# Shaping an antibody against a TusA-related sulfurtransferase

The binder covered neighboring helices and an adjoining loop on a TusA-related sulfurtransferase from Bacillales, a surface rich in charged and polar side chains. All structures and binding effects described here were computed, not measured.

Target: MQGARKEGNKAIIDVRERILNGEHPRNEIFDYVKEAPVGTIFEIHLPRRGQPIITGLESFGMNVIVDDMGPGHFRLTSVKLAEINASQTAESSNTKC

Starting antibody Fv: VH: QVQLVQSGAEVKKPGASVKVSCKASGYTFTVSENHWVRQAPGQGLEWMGYILSDDDYTEYNQKFKDRVTMTRDTSTSTVYMELSSLRSEDTAVYYCARVLYNSLLRAYWGQGTLVTVSS VL: DVVMTQSPLSLPVTLGQPASISCRSSQSLLSSRGNSYLHWFQQRPGQSPRRLIYKASNRDSGVPDRFSGSGSGTDFTLKISRVEAEDVGVYYCSQDLNLPYTFGGGTKVEIK

Backbone model:
Amino acid sequence: MQGARKEGNKAIIDVRERILNGEHPRNEIFDYVKEAPVGTIFEIHLPRRGQPIITGLESFGMNVIVDDMGPGHFRLTSVKLAEINASQTAESSNTKC
Amino acid sequence: QVQLVQSGAEVKKPGASVKVSCKASGYTFTVSENHWVRQAPGQGLEWMGYILSDDDYTEYNQKFKDRVTMTRDTSTSTVYMELSSLRSEDTAVYYCARVLYNSLLRAYWGQGTLVTVSS
Amino acid sequence: DVVMTQSPLSLPVTLGQPASISCRSSQSLLSSRGNSYLHWFQQRPGQSPRRLIYKASNRDSGVPDRFSGSGSGTDFTLKISRVEAEDVGVYYCSQDLNLPYTFGGGTKVEIK
Repeated sequence: MQGARKEGNKAIIDVRERILNGEHPRNEIFDYVKEAPVGTIFEIHLPRRGQPIITGLESFGMNVIVDDMGPGHFRLTSVKLAEINASQTAESSNTKC
Repeated sequence: QVQLVQSGAEVKKPGASVKVSCKASGYTFTVSENHWVRQAPGQGLEWMGYILSDDDYTEYNQKFKDRVTMTRDTSTSTVYMELSSLRSEDTAVYYCARVLYNSLLRAYWGQGTLVTVSS
Repeated sequence: DVVMTQSPLSLPVTLGQPASISCRSSQSLLSSRGNSYLHWFQQRPGQSPRRLIYKASNRDSGVPDRFSGSGSGTDFTLKISRVEAEDVGVYYCSQDLNLPYTFGGGTKVEIK
């Protein structure tokens, strides 16, 4: 992922310039997280709070820590604790006990 | 199964506003992006923006220059798109489309709402 | 804005024969991990659009295997291996990596 690098089991994702230039990389971030090994720590740097990214990670069952790092800089921290599966929506929920 | 049901067709005069609703049924209103896409008669598709289901966050196509407002009512599983200062070129079918964050295999579309702008 | 250019604009086909639709983006839709954020939609006459293919090559649930997507970066193709009567309609490519999200102009598939 452009703007991503690894330091051990930590993935540092800085998309501040990309977002300021008109990109909306939330699906790219979600794909990166889904493809990463379990145990990966994500540190995501954004020019704004980035609610779609927070919401998406939470929908994967991840906890997100949000830090305001000053003007034009937010940092999200989260850990992948389990494999992320696509939701088994209406048909699955109707058959589960 | 998930259904997106939109409000009925509308006829408007230039300068008026229109508010189209899109209600999800048959399923709990889940974490999703709720998109609006319009299609003028005989033309292609044009993305207008989206609103999150669980937050007031919006992304708007800049083309609509603050004429568009998207809102939500989670208690009724409904999202709204309001387009103001209508012009004849705003005549189109307006579709809502829902993309679930935790199910990339699913994109749901409403039946469309024809908005006709004529003097 | 990312411009999505489709060809042909009109595609008359004989039942049972293959069809191929091209889409080109004005800038790359490719991530460094090999995903292309290009999607294909089908709109049958009088109906809402339906997503067929997401991320260039992945069929949505319930989409027949006669539909396949290929390509990467800026050049993409949707193929129908054997056209059936129900495949009549307009096909659109789209991208959702760059704001605003944009669609191609459409390719009208019809039986000749």

The prefixes H: and L: mark the binder's heavy and light chains, and target residues have no prefix. Numbering runs sequentially along each chain.

## Round 1

H:Y57->H and L:Y37->L replaced tyrosines: the first lay against Q51 and P52, and the second touched N27 and E28 and hydrogen-bonded to D31. The variant was predicted to bind far more loosely than the starting design, which was kept. No reliable pose emerged, leaving the cause uncertain.

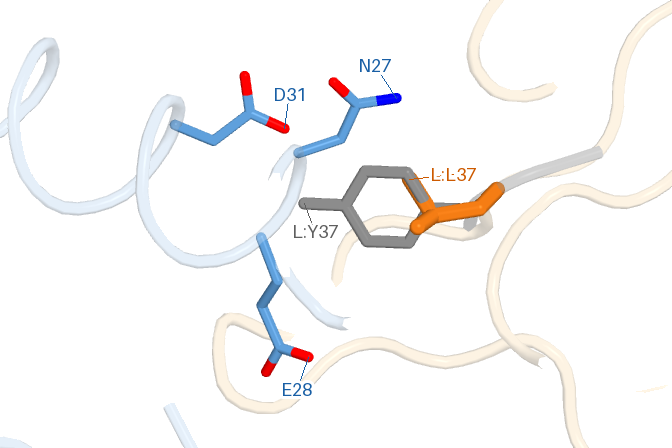
L:Y37->L near N27, E28 and D31, overlaid on the earlier pose, with the old side chain gray, the new one orange and target residues blue. In every panel, a dashed line is a polar contact in that particular model; the description keeps to bonds found in a majority of the models.

## Round 2

H:S103->N changed a CDR-H3 serine with no lasting target contact. Its bearer was predicted to stick about as well as the starting design and was set aside. The asparagine reached N85, apparently adding little.

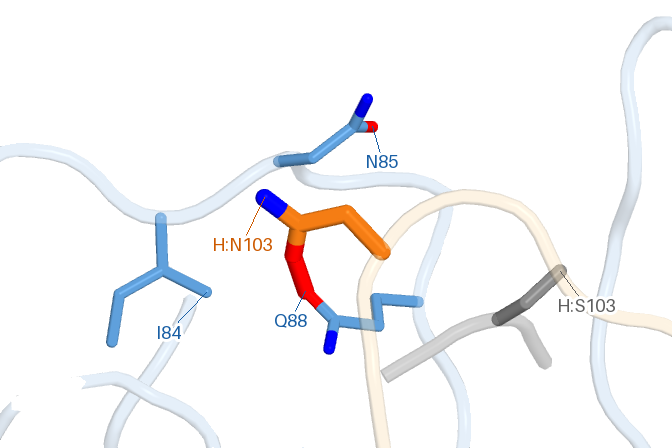
H:S103->N near I84, N85 and Q88, with the old binder overlaid on the new pose.

## Round 3

L:L97->K and L:Y101->L altered CDR-L3. The leucine touched P25 and paired backbones with H24, while the tyrosine contacted H24 and hydrogen-bonded to R26. Together they improved predicted binding and were carried forward. L:K97 kept the backbone bond and formed a salt bridge with E23, despite the nearby positive R18, while L:L101 made no stable contact. The bridge plausibly helped, but neither substitution was tested alone.

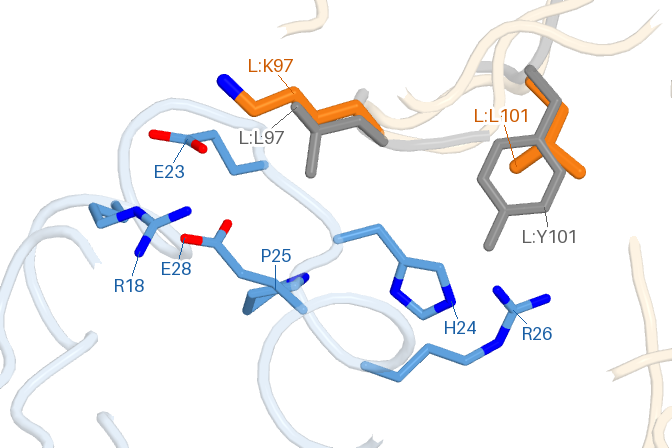
L:L97->K and L:Y101->L with R18, E23, H24, P25 and R26.

## Round 4

Next came L:K97->R, at the lysine bridging to E23. Predicted binding was about as tight as for the best design so far, so lysine stayed. Arginine made the same contacts, suggesting that either positive side chain served.

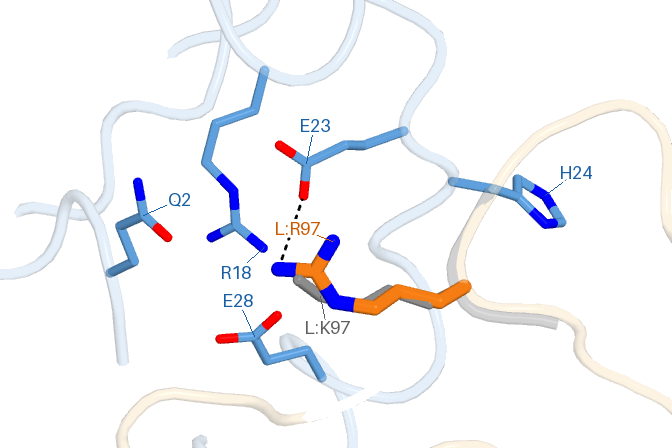
L:K97->R with R18, E23 and H24.

## Round 5

H:Y57->V, L:R33->H and L:D96->V replaced, respectively, the tyrosine on Q51 and P52, an arginine bridging to E35, and an aspartate bonded to R26 and N27. The variant was predicted to stick far worse than the best design so far and was dropped. H:V57 kept its neighbors, but both salt bridges vanished, as did the H:Y50 bond to H24. Those polar losses probably contributed.

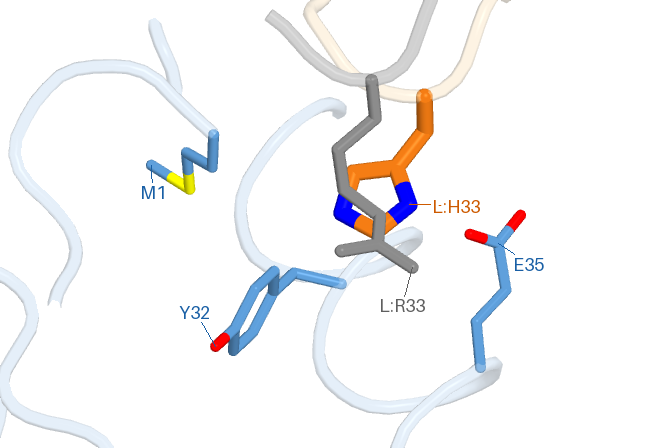
L:R33->H with M1, Y32 and E35.

## Round 6

H:H35->Y and H:Y108->R changed residues that grazed R26 and E91, respectively, while L:L99->S changed a leucine resting on H24. The set greatly impaired predicted binding and was discarded. H:Y35 hydrogen-bonded to R26, but the pose moved, L:D96 lost its bridge to R26, and both L:S99 and H:Y50 lost H24. The new bond seemingly could not compensate.

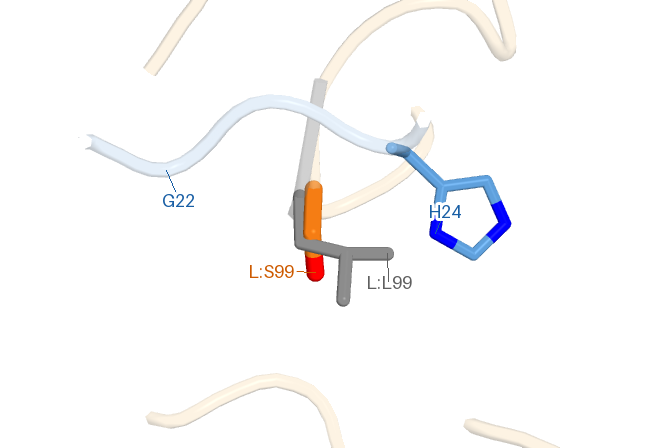
L:L99->S with G22 and H24.

## Round 7

H:Y50->F, H:D55->Y and H:Y57->I reworked CDR-H2, whose old residues touched H24, Q51, and Q51 with P52, respectively. The result was a far looser predicted binder than the best design so far and was rejected. In a shifted pose, H:Y55 reached T55, but H:F50 left H24 and H:I57 left P52, losses that may have outweighed the gain.

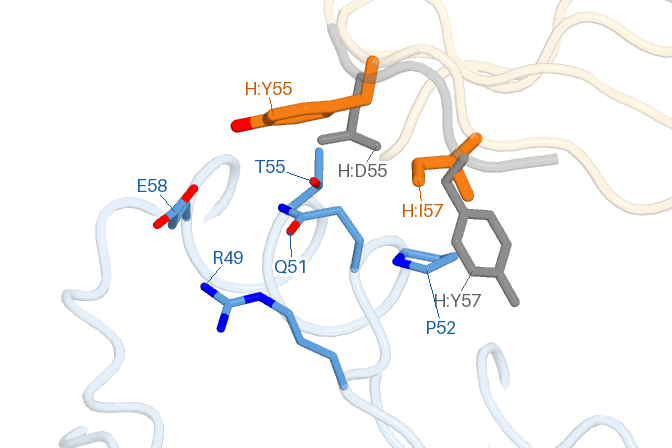
H:Y57->I and H:D55->Y with Q51, P52 and T55.

## Round 8

H:D55->N and L:D96->I removed aspartates, one touching Q51 and the other bonded to R26 and N27. The binder bearing them was expected to stick far worse and was not kept. H:N55 gained a hydrogen bond to T55, but L:I96 made only glancing contact. A hydrocarbon cannot pair with arginine's charge, making that the likelier culprit.

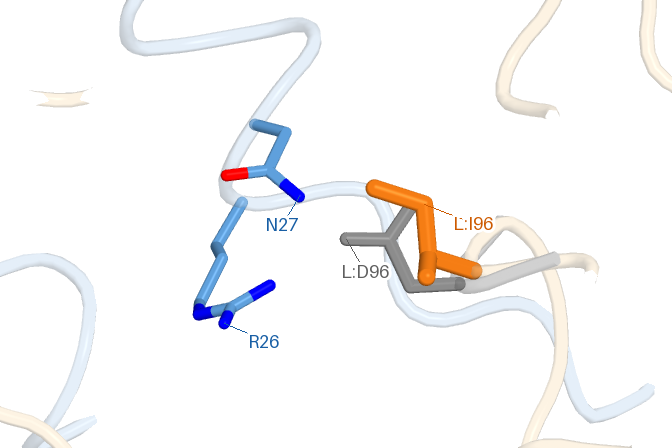
L:D96->I with R26 and N27.

## Round 9

L:K55->Q and L:D96->L replaced the salt-bridge partners of D31 and R26, and L:L99->S replaced the leucine on H24. Predicted binding fell sharply, and the trio was dropped. Without a dependable pose, lost charge pairing remained only a plausible explanation.

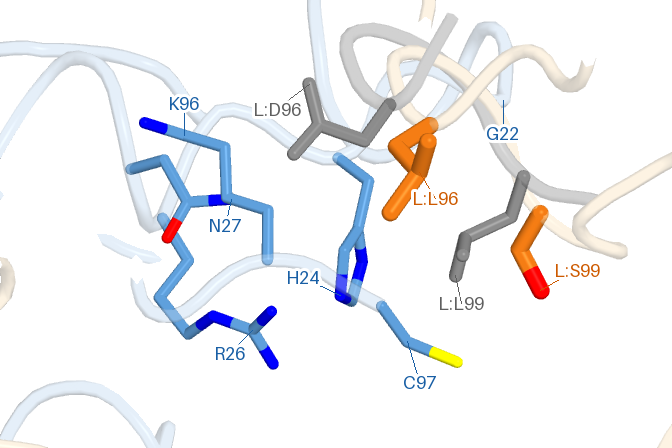
L:L99->S and L:D96->L with G22, H24, R26 and N27.

## Round 10

H:L52->Q changed a leucine lying on Q51 and P52, and L:N98->Y an asparagine touching E23. The variant was modelled as far looser than the best design so far and was rejected. H:Q52 traded Q51 for a hydrogen bond to T55, and L:Y98 still touched E23. Elsewhere, the bonds from L:K97 to E23 and H:Y50 to H24 broke, perhaps explaining the decline.

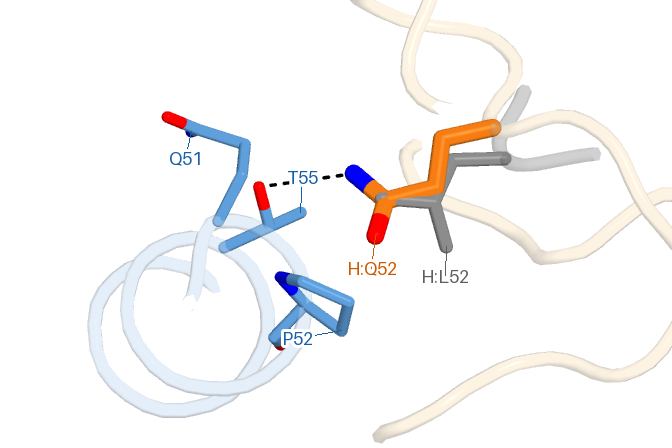
H:L52->Q with Q51, P52 and T55.

## Round 11

L:L101->F revisited the leucine that lacked a stable contact. This binder was predicted to stick better than the best design so far and took its place. The ring settled against H24 and R26, and L:D96 regained a backbone hydrogen bond to R26. A flat aromatic face probably suited these planar side chains better than leucine did.

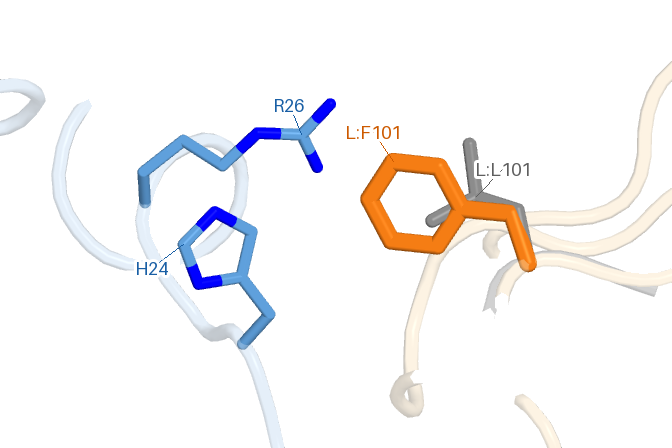
L:L101->F with H24 and R26.

## Round 12

H:F29->Y added a hydroxyl to a CDR-H1 residue with no persistent target contact. It left predicted binding essentially unmoved and was not retained. The tyrosine likewise did not engage the target.

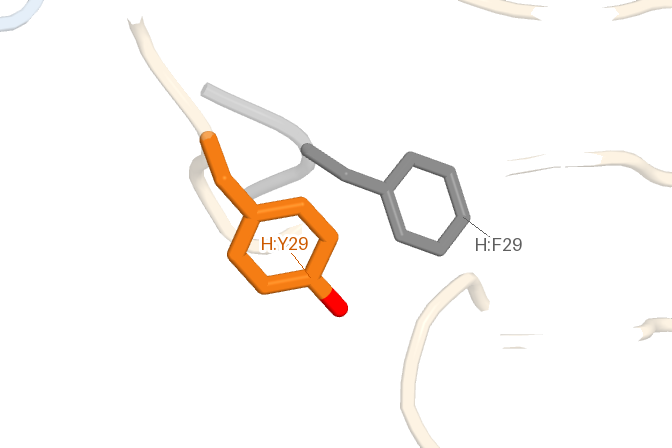
H:F29->Y, with no target residue close enough to draw.

## Round 13

H:N102->I replaced an asparagine touching S59, and L:R33->Q the arginine that lay along M1 and Y32 and bridged to E35. Predicted binding roughly matched the best design so far, which stayed. The pose shifted, H:I102 met F60, and L:Q33 hydrogen-bonded to E35. The salt bridge there therefore appeared replaceable.

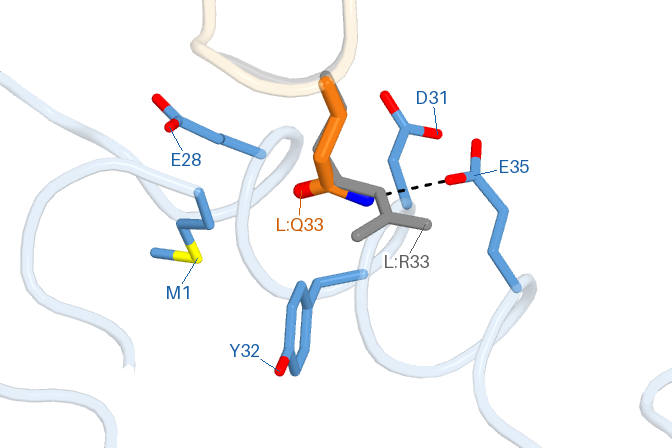
L:R33->Q with M1, Y32 and E35.

## Round 14

H:Y57->G removed the ring on Q51 and P52, and L:S31->R enlarged a serine touching E28. The variant was predicted to stick far worse and was discarded. L:R31 bridged to D31, but L:N35 lost its bond to that residue, and H:G57 only brushed Q51. Lost ring packing was a plausible cause, though not isolated.

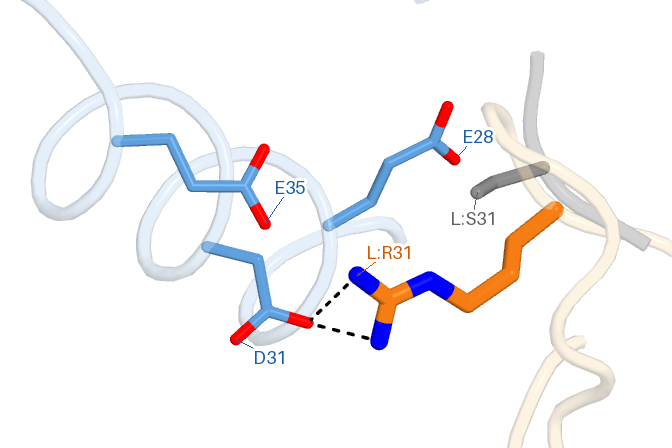
L:S31->R with E28, D31 and E35.

## Round 15

L:R33->Y and L:K55->R changed the salt-bridge partners of E35 and D31. They made little difference to predicted binding and were set aside. L:Y33 touched only Y32, whereas L:R55 preserved the bridge to D31. Again, the charge pair with E35 seemed dispensable.

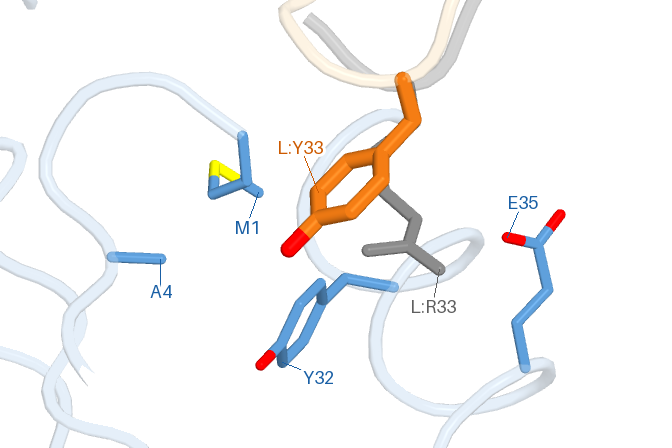
L:R33->Y with M1, Y32 and E35.

## Round 16

H:Y50->F, this time alone, removed the hydroxyl that bonded to H24. The variant was a looser predicted binder than the best design so far, so tyrosine stayed. The ring touched H24 without hydrogen-bonding, H:E59 lost contact with H24, and L:D96 lost its backbone bond to R26. The hydroxyl probably helped organize this region.

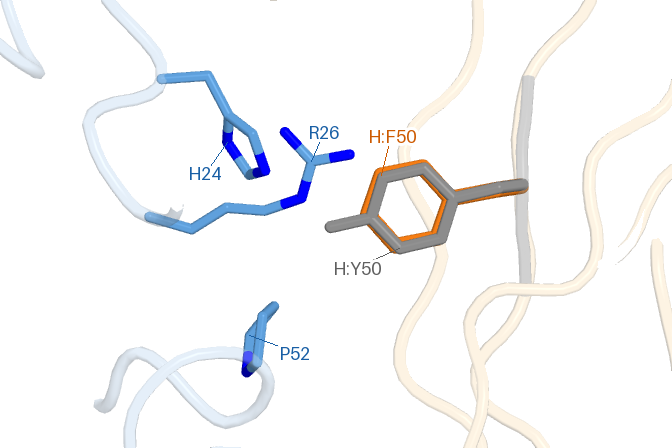
H:Y50->F with H24, R26 and P52.

## Round 17

H:V31->P changed a valine on T55 and S59, L:R33->Q the arginine bridging to E35, and L:N98->R an asparagine skimming G22, E23 and H24. This binder was predicted to stick better than the best design so far and replaced it. H:P31 kept S59, L:Q33 hydrogen-bonded to E35, and L:R98 lay along G22 and E23 while bonding to the N21 backbone. The arginine's reach may have helped, although credit could not be divided.

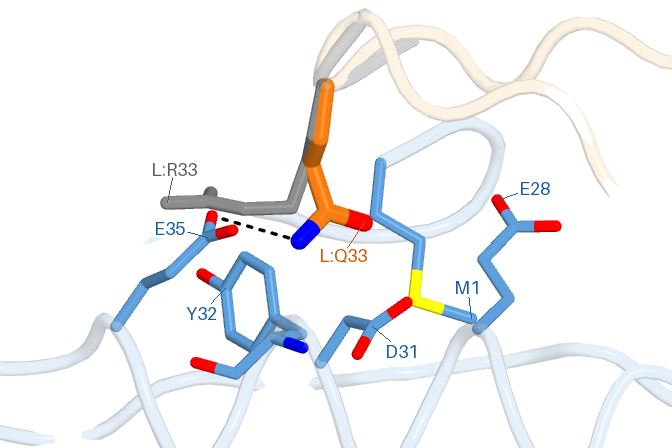
L:R33->Q with M1, Y32 and E35.

## What the predictions favored

The best design overall carried H:V31->P, L:R33->Q, L:L97->K, L:N98->R and L:Y101->F, and was predicted to bind far better than the start, with a confidently modelled interface.

Final design: VH: QVQLVQSGAEVKKPGASVKVSCKASGYTFTPSENHWVRQAPGQGLEWMGYILSDDDYTEYNQKFKDRVTMTRDTSTSTVYMELSSLRSEDTAVYYCARVLYNSLLRAYWGQGTLVTVSS VL: DVVMTQSPLSLPVTLGQPASISCRSSQSLLSSQGNSYLHWFQQRPGQSPRRLIYKASNRDSGVPDRFSGSGSGTDFTLKISRVEAEDVGVYYCSQDKRLPFTFGGGTKVEIK

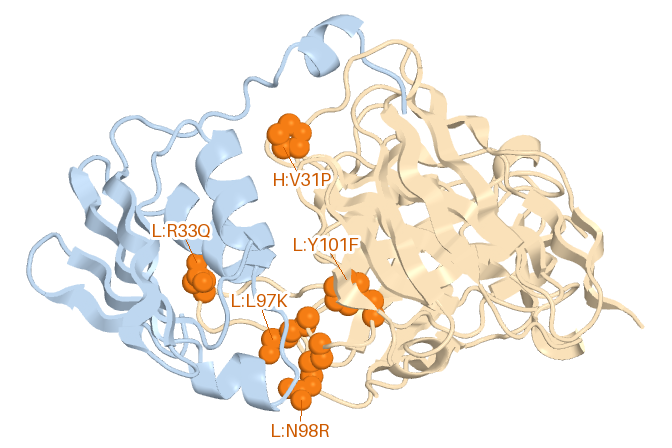
The final complex, with the target pale blue, the binder pale orange and side chains that differ from the start as orange spheres.

The predictions favored a close grip on the target stretch from N21 to N27. H24 and R26 were best served by an aromatic ring at L:101, a hydroxyl-bearing tyrosine at H:50 and an aspartate at L:96, with H:E33 also pairing with R26. Lysine or arginine at L:97 complemented E23, flanked in the best design by L:R98 and L:L99.

Farther out, the favored designs kept H:L52 and H:Y57 against Q51 and P52, and offered D31 both L:Y37 and a positive side chain at L:55. L:33 was more tolerant, and changes at H:29 and H:103 achieved little.

The predictions argued against hydrophobic residues at L:96, smaller ones at H:57 and serine at L:99, although these were only tested alongside other substitutions. They also disfavored removing the H:Y50 hydroxyl, or gaining a new contact at the expense of the network around H24 and R26.